# A minibinder for a PIN domain, one candidate at a time

A phenylalanine was the lone aromatic residue at the site studied here, a largely helical surface of a PIN domain-containing protein from the Terrabacteria group.

Target sequence: MKALVDTCIIVDFLQAREPFAESARAVLRAAAAELCLCCITAKSATDIYYLTHRCTHNDKESRSKLEQLLSIVGMLDSAADDVLRAIPSEVSDFEDAVMIETAVRSGMDCIITRNTKDYARSVIPVYTPEQFVQLLEQEG

Starting minibinder, 64 residues: SNMNFSERKLKALIFLLGVSIQSLAKKLEKAKGKDPKVRAKLEEEIKEEKEYLKILEEIQKRNQ

Every structure and binding effect below was computed, not measured. Each candidate was made by mutating the parent, meaning the best binder design so far.

## 1. Positions 22 and 27

Mutating glutamine 22 to histidine and lysine 27 to glycine, both in the binder's first helix, was predicted to reduce affinity. Neither the starting design nor this candidate could be placed reliably on the target, so contacts offered no explanation.

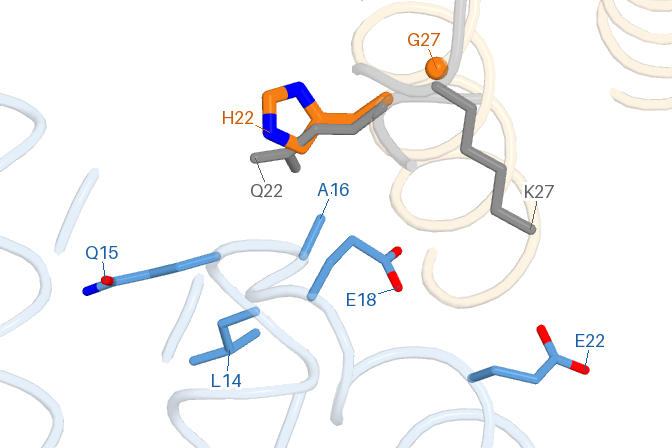
Glutamine 22 to histidine and lysine 27 to glycine, with old side chains gray, new ones orange, and target residues, including Gln15 and Ala16, blue. Throughout, dashed lines are the polar contacts of just the one model drawn; the description keeps to bonds found in a majority of the models.

## 2. Position 15

Changing phenylalanine 15 to leucine was expected to raise affinity greatly. The binder now had a defined pose, with Leu15 of its first helix nestled against target Phe13, Leu14, Gln68 and Leu69. Both side chains are hydrophobic, so the smaller leucine probably fitted where a rigid ring could not. This candidate became the parent.

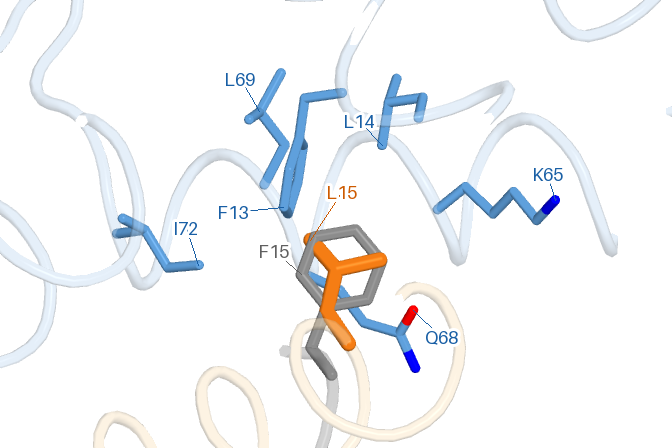
Phenylalanine 15 to leucine, among target Phe13, Leu14, Gln68 and Leu69.

## 3. Positions 8 and 15

In the model, arginine 8 to isoleucine with leucine 15 to tyrosine left the design far worse at binding. The parent's Arg8 had rested against target Ser71, but this candidate had no dependable pose. Restoring a ring at position 15 plausibly crowded the hydrophobic patch, although either mutation could have contributed.

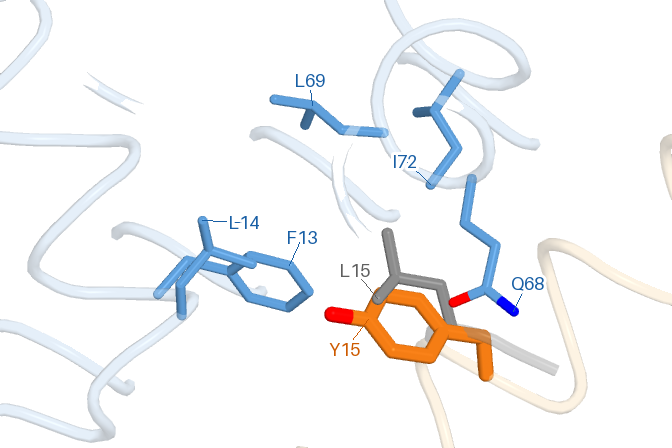
Leucine 15 to tyrosine, with target Phe13, Leu14, Gln68 and Leu69.

## 4. Positions 11 and 18

Predicted binding improved under lysine 11 to methionine and glycine 18 to glutamate. Binder Lys11 had formed a salt bridge with target Glu67; Met11 instead lay along target Glu67, Gln68 and Ser71. Where glycine had made no lasting contact, Glu18 formed a salt bridge with target Lys65 and a hydrogen bond to target Gln68. Glutamate also favors a helix more than glycine does. Farther along, binder Ser23 gained a hydrogen bond to target Arg25. The mutations' effects could not be separated, and both passed into the new parent.

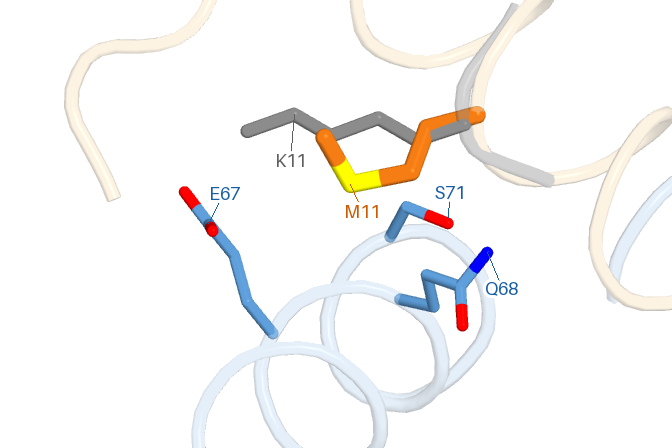
Lysine 11 to methionine, beside target Glu67, Gln68 and Ser71.

## 5. Position 23

Relative to the parent, serine 23 to glutamate made a poorer predicted binder. The hydrogen bond to target Arg25 became a salt bridge, and binder Lys27 no longer sat near that like-charged arginine. Both changes looked favorable, so the contacts did not explain the loss.

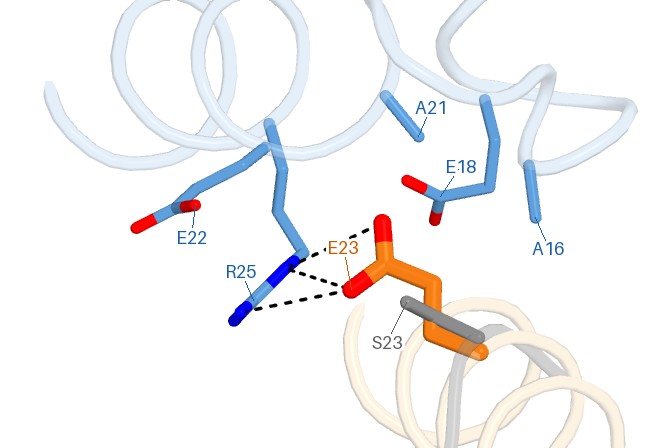
Serine 23 to glutamate, with target Glu18, Glu22 and Arg25.

## 6. Positions 11 and 12

The candidate with methionine 11 to alanine and alanine 12 to valine was dropped, with far weaker predicted binding. No reliable pose remained. In the parent, Ala12 had made a backbone hydrogen bond to target Ser71 and sat against target Ile72. Branched valine may have obstructed that close approach, while shortening Met11 presumably sacrificed its packing.

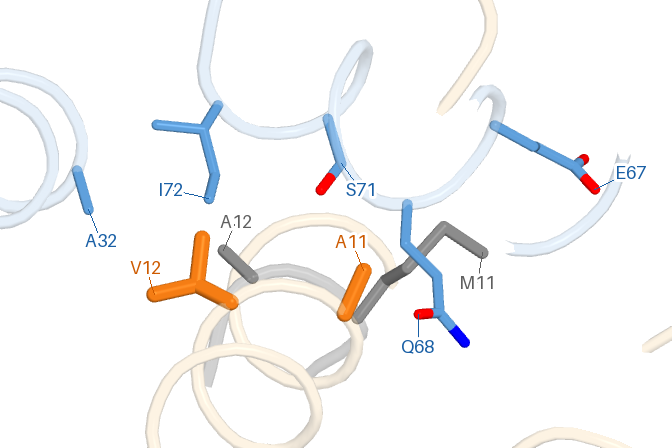
Methionine 11 to alanine and alanine 12 to valine, with target Glu67, Ser71 and Ile72.

## 7. Positions 19 and 22

Valine 19 to glutamine plus glutamine 22 to leucine was computed to be affinity-reducing. Binder Val19 had contacted target Phe13 and Arg25, whereas Gln19 met target Phe13 and Leu14. Binder Gln22 had leaned on target Gln15 and Ala16, hydrogen-bonding to the former's backbone; Leu22 kept only the Ala16 contact. A polar amide beside the target's aromatic ring was one possible cost.

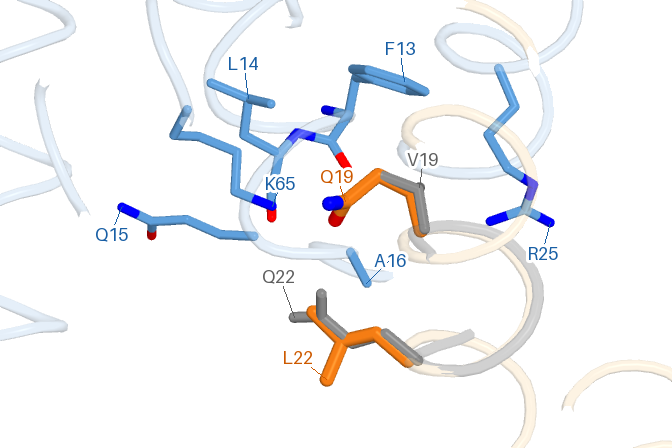
Valine 19 to glutamine and glutamine 22 to leucine, with target Phe13, Gln15, Ala16 and Arg25.

## 8. Positions 15 and 22

Leucine 15 to histidine with glutamine 22 to arginine was expected to lower affinity sharply. The parent's Leu15 had been surrounded by target Phe13, Leu14, Lys65, Gln68 and Leu69, and the candidate found no convincing placement. A polar ring probably suited that greasy patch poorly, though binder Arg22 may have shared the blame.

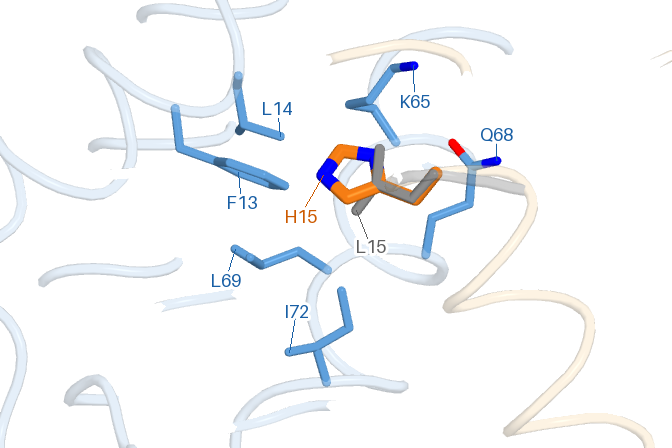
Leucine 15 to histidine, laid onto the parent's pose, with target Phe13, Leu14 and Leu69.

## 9. Positions 14 and 19

In the model, isoleucine 14 to tyrosine and valine 19 to tryptophan left the design much worse at binding. Binder Ile14 had only grazed target Gln68, and Tyr14 found no steady partner. The pose changed, with binder Trp19 meeting target Leu14, Thr52, Thr56 and Lys65. Tryptophan may have been too large for valine's place beside target Phe13.

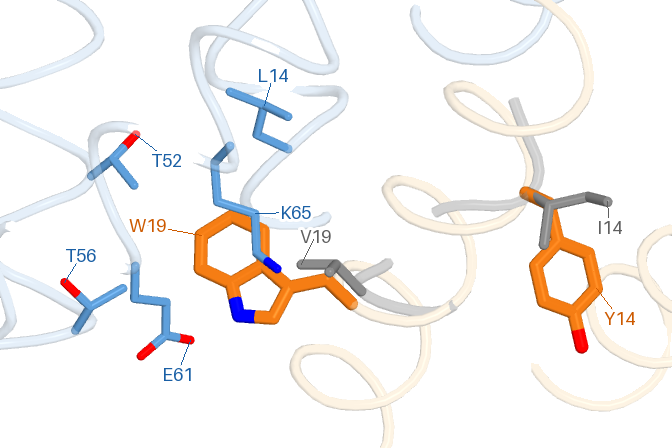
Isoleucine 14 to tyrosine and valine 19 to tryptophan, with the parent laid onto the new pose near target Leu14, Thr52, Thr56 and Lys65.

## 10. Positions 12 and 16

Predicted binding was severely impaired by alanine 12 to leucine and leucine 16 to tyrosine. The parent's Leu16 had fitted against target Phe13, Leu28, Arg29 and Ile72, sharing the last with binder Ala12. No trustworthy pose survived, suggesting that one or both larger side chains overfilled this region.

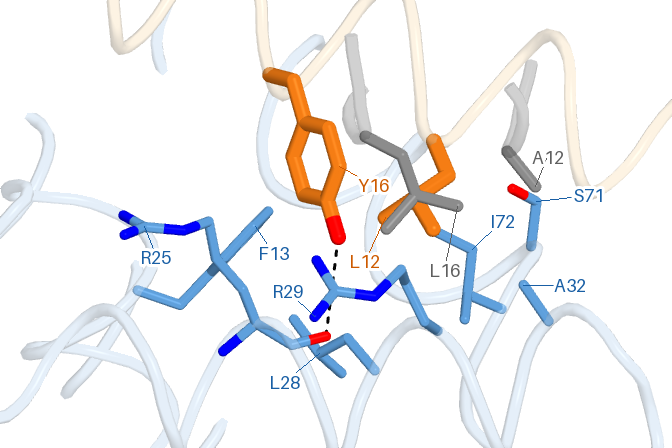
Alanine 12 to leucine and leucine 16 to tyrosine, with target Phe13, Leu28, Arg29 and Ile72.

## 11. Positions 15 and 26

Compared with the parent, leucine 15 to asparagine and lysine 26 to isoleucine made a far poorer predicted binder, with no clear pose. Asparagine offered little hydrophobic surface. Binder Lys26 had touched target Ala16 and hydrogen-bonded to the backbone of target Gln15 and Ala16, bonds an isoleucine side chain cannot make. Either loss could have mattered.

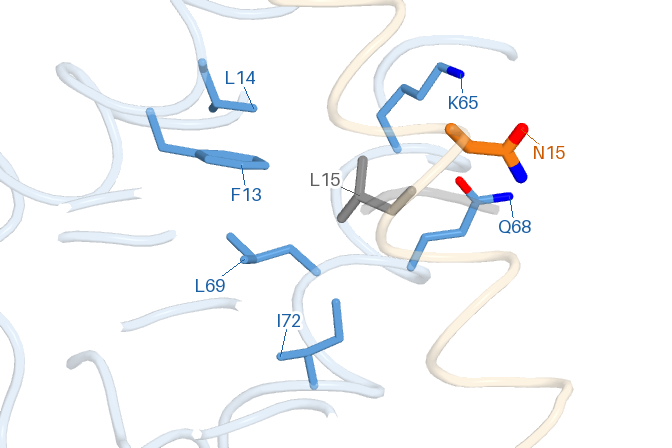
Leucine 15 to asparagine, among target Phe13, Leu14, Gln68 and Leu69.

## 12. Positions 9 and 22

The candidate with lysine 9 to glutamine and glutamine 22 to leucine showed no clear predicted gain or loss. Binder position 9 gave up its salt bridge with target Glu34, and binder Met3 left target Ser71. Leu22 stayed against target Gln15 and Ala16 without glutamine's hydrogen bond. The parent was retained.

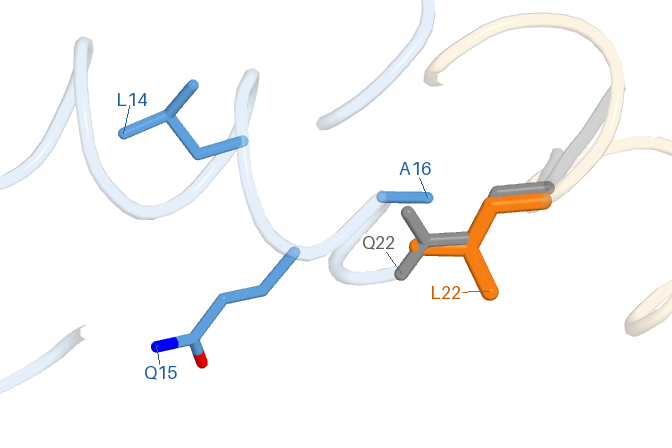
Glutamine 22 to leucine, beside target Leu14, Gln15 and Ala16.

## 13. Position 9

Lysine 9 to glutamine alone was computed to be affinity-reducing. The salt bridge with target Glu34 again disappeared, as did binder Met3's contact, although binder Arg8 gained a hydrogen bond to target Ser71's backbone. The charge pair therefore seemed useful. Candidate 12 differed only by carrying Leu22, which had apparently offset this cost.

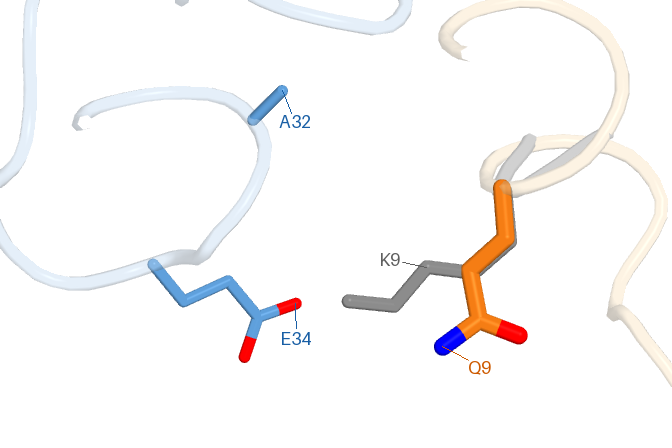
Lysine 9 to glutamine, with target Ala32 and Glu34.

## 14. Positions 9 and 16

Lysine 9 to glycine with leucine 16 to isoleucine was expected to lower affinity greatly. The bridge to target Glu34 and binder Met3's contact were lost. Binder Ile16 kept target Phe13, Arg29 and Ile72 but missed Leu28. Flexible glycine and beta-branched isoleucine may also have weakened the helix.

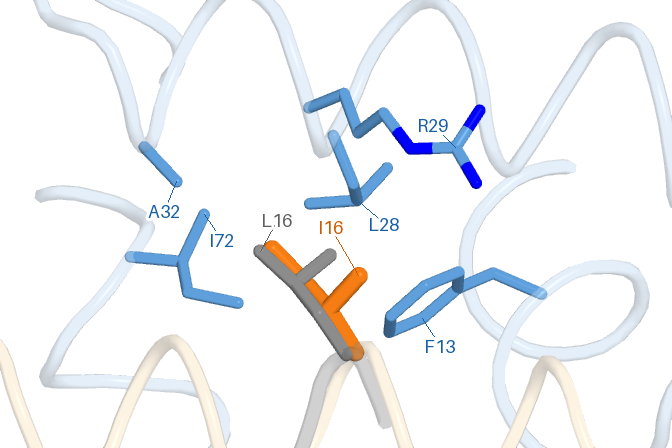
Leucine 16 to isoleucine, with target Phe13, Leu28, Arg29 and Ile72.

## 15. Position 5

In the model, phenylalanine 5 to histidine left binding about the same. Either ring merely brushed target Glu34, suggesting a peripheral position. The mutation was not carried forward.

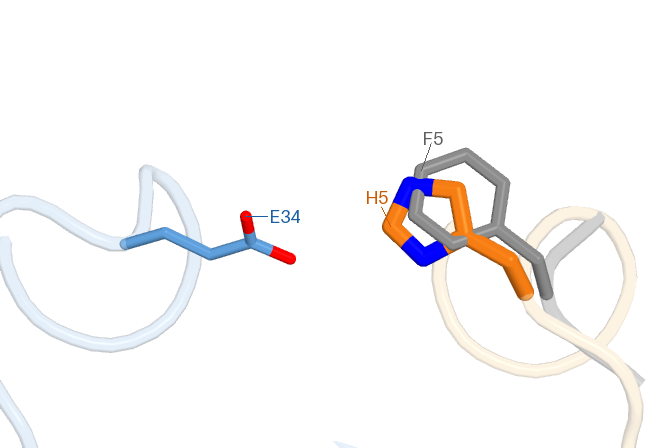
Phenylalanine 5 to histidine, near target Glu34.

## 16. Positions 12 and 18

Predicted binding was greatly impaired under alanine 12 to methionine and glutamate 18 to lysine. Binder Met12 reached target Ala32, Ser71 and Ile72 but lacked alanine's backbone hydrogen bond. Lys18 only skimmed target Gln68, losing glutamate's hydrogen bond and its salt bridge with target Lys65. At target Ser71, binder Met3 withdrew and binder Arg8 hydrogen-bonded to the backbone. Added bulk and reversed charge were both plausible causes.

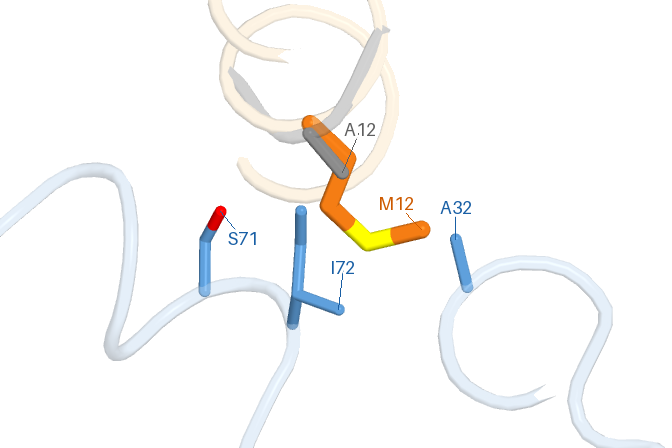
Alanine 12 to methionine, with target Ala32, Ser71 and Ile72.

## 17. Position 20

Serine 20 to tyrosine made a binder predicted to be roughly equivalent to the parent. Tyrosine lay against target Arg25, which serine had scarcely reached, and binder Lys27 no longer approached that arginine. Binder Met3 lost target Ser71, so the changes may have cancelled. The parent stayed.

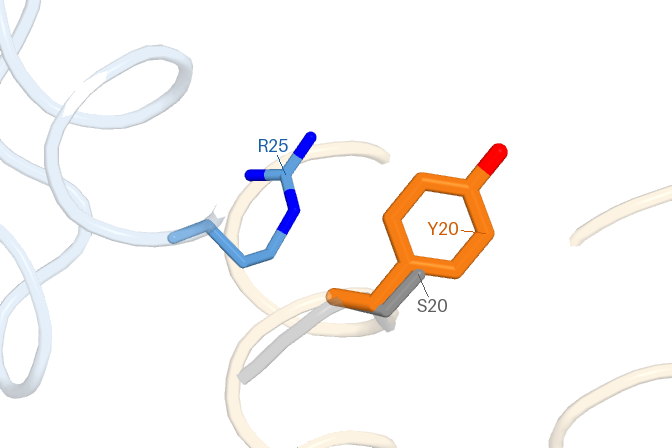
Serine 20 to tyrosine, beside target Arg25.

## 18. Positions 22 and 59

The candidate with glutamine 22 to leucine and isoleucine 59 to threonine was a keeper, predicted to bind better. Binder Leu22 gave up the hydrogen bond but still covered target Gln15 and Ala16, where a nonpolar side chain may have been easier to bury. Position 59, in the binder's second helix, had no lasting target contact before or after. Candidates 12 and 13 pointed toward leucine as helpful, but a contribution from threonine could not be excluded.

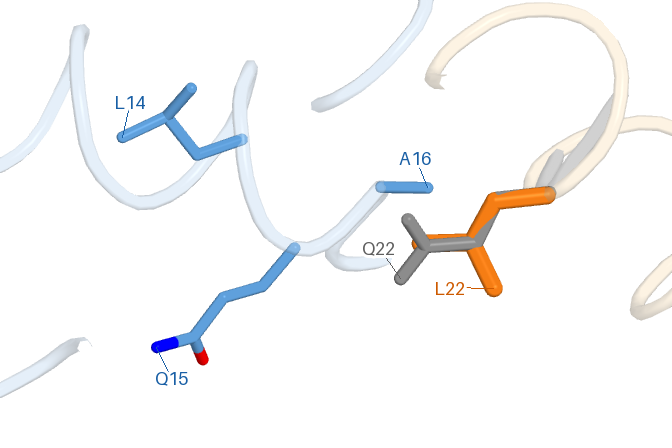
Glutamine 22 to leucine, with target Leu14, Gln15 and Ala16.

## The resulting design

Candidate 18 was the best overall, with a confidently modelled interface and far better predicted binding than the start. It carried Met11, Leu15, Glu18, Leu22 and Thr59.

Final sequence: SNMNFSERKLMALILLLEVSILSLAKKLEKAKGKDPKVRAKLEEEIKEEKEYLKILEETQKRNQ

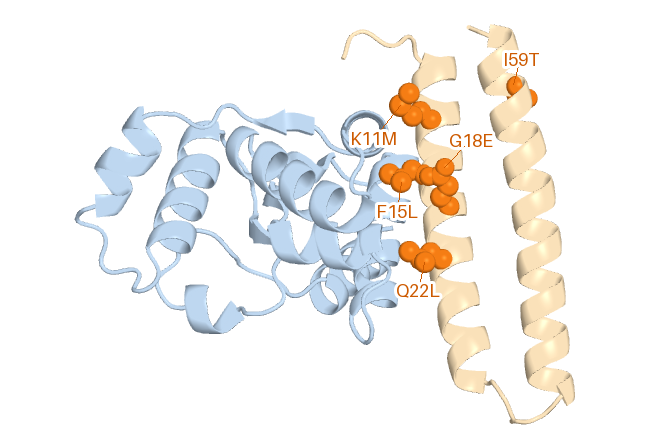
The final complex, with the target pale blue, the binder pale orange, and side chains that differ from the start as orange spheres.

## What this target wanted

The predictions favored one helix presenting modestly sized hydrophobic side chains around target Phe13. Binder Leu15 had the clearest support, flanked by Leu16 and Val19, with little Ala12 against target Ser71 and Ile72. Binder Met11 and Leu22 extended this face.

Around it, the predictions favored complementary polar groups: binder Arg8 and Lys9 paired with target Glu34, binder Glu18 with target Lys65 and Gln68, and binder Lys26 with the target backbone at Gln15 and Ala16.

They disfavored aromatic or polar residues at binder position 15, larger ones at 12, tyrosine or isoleucine at 16, glutamine or tryptophan at 19, and loss of the charge pairs at 9 and 18, although most of that evidence came from paired mutations. Glutamate at 23 was disfavored too, a reminder that a new salt bridge did not guarantee stronger predicted binding.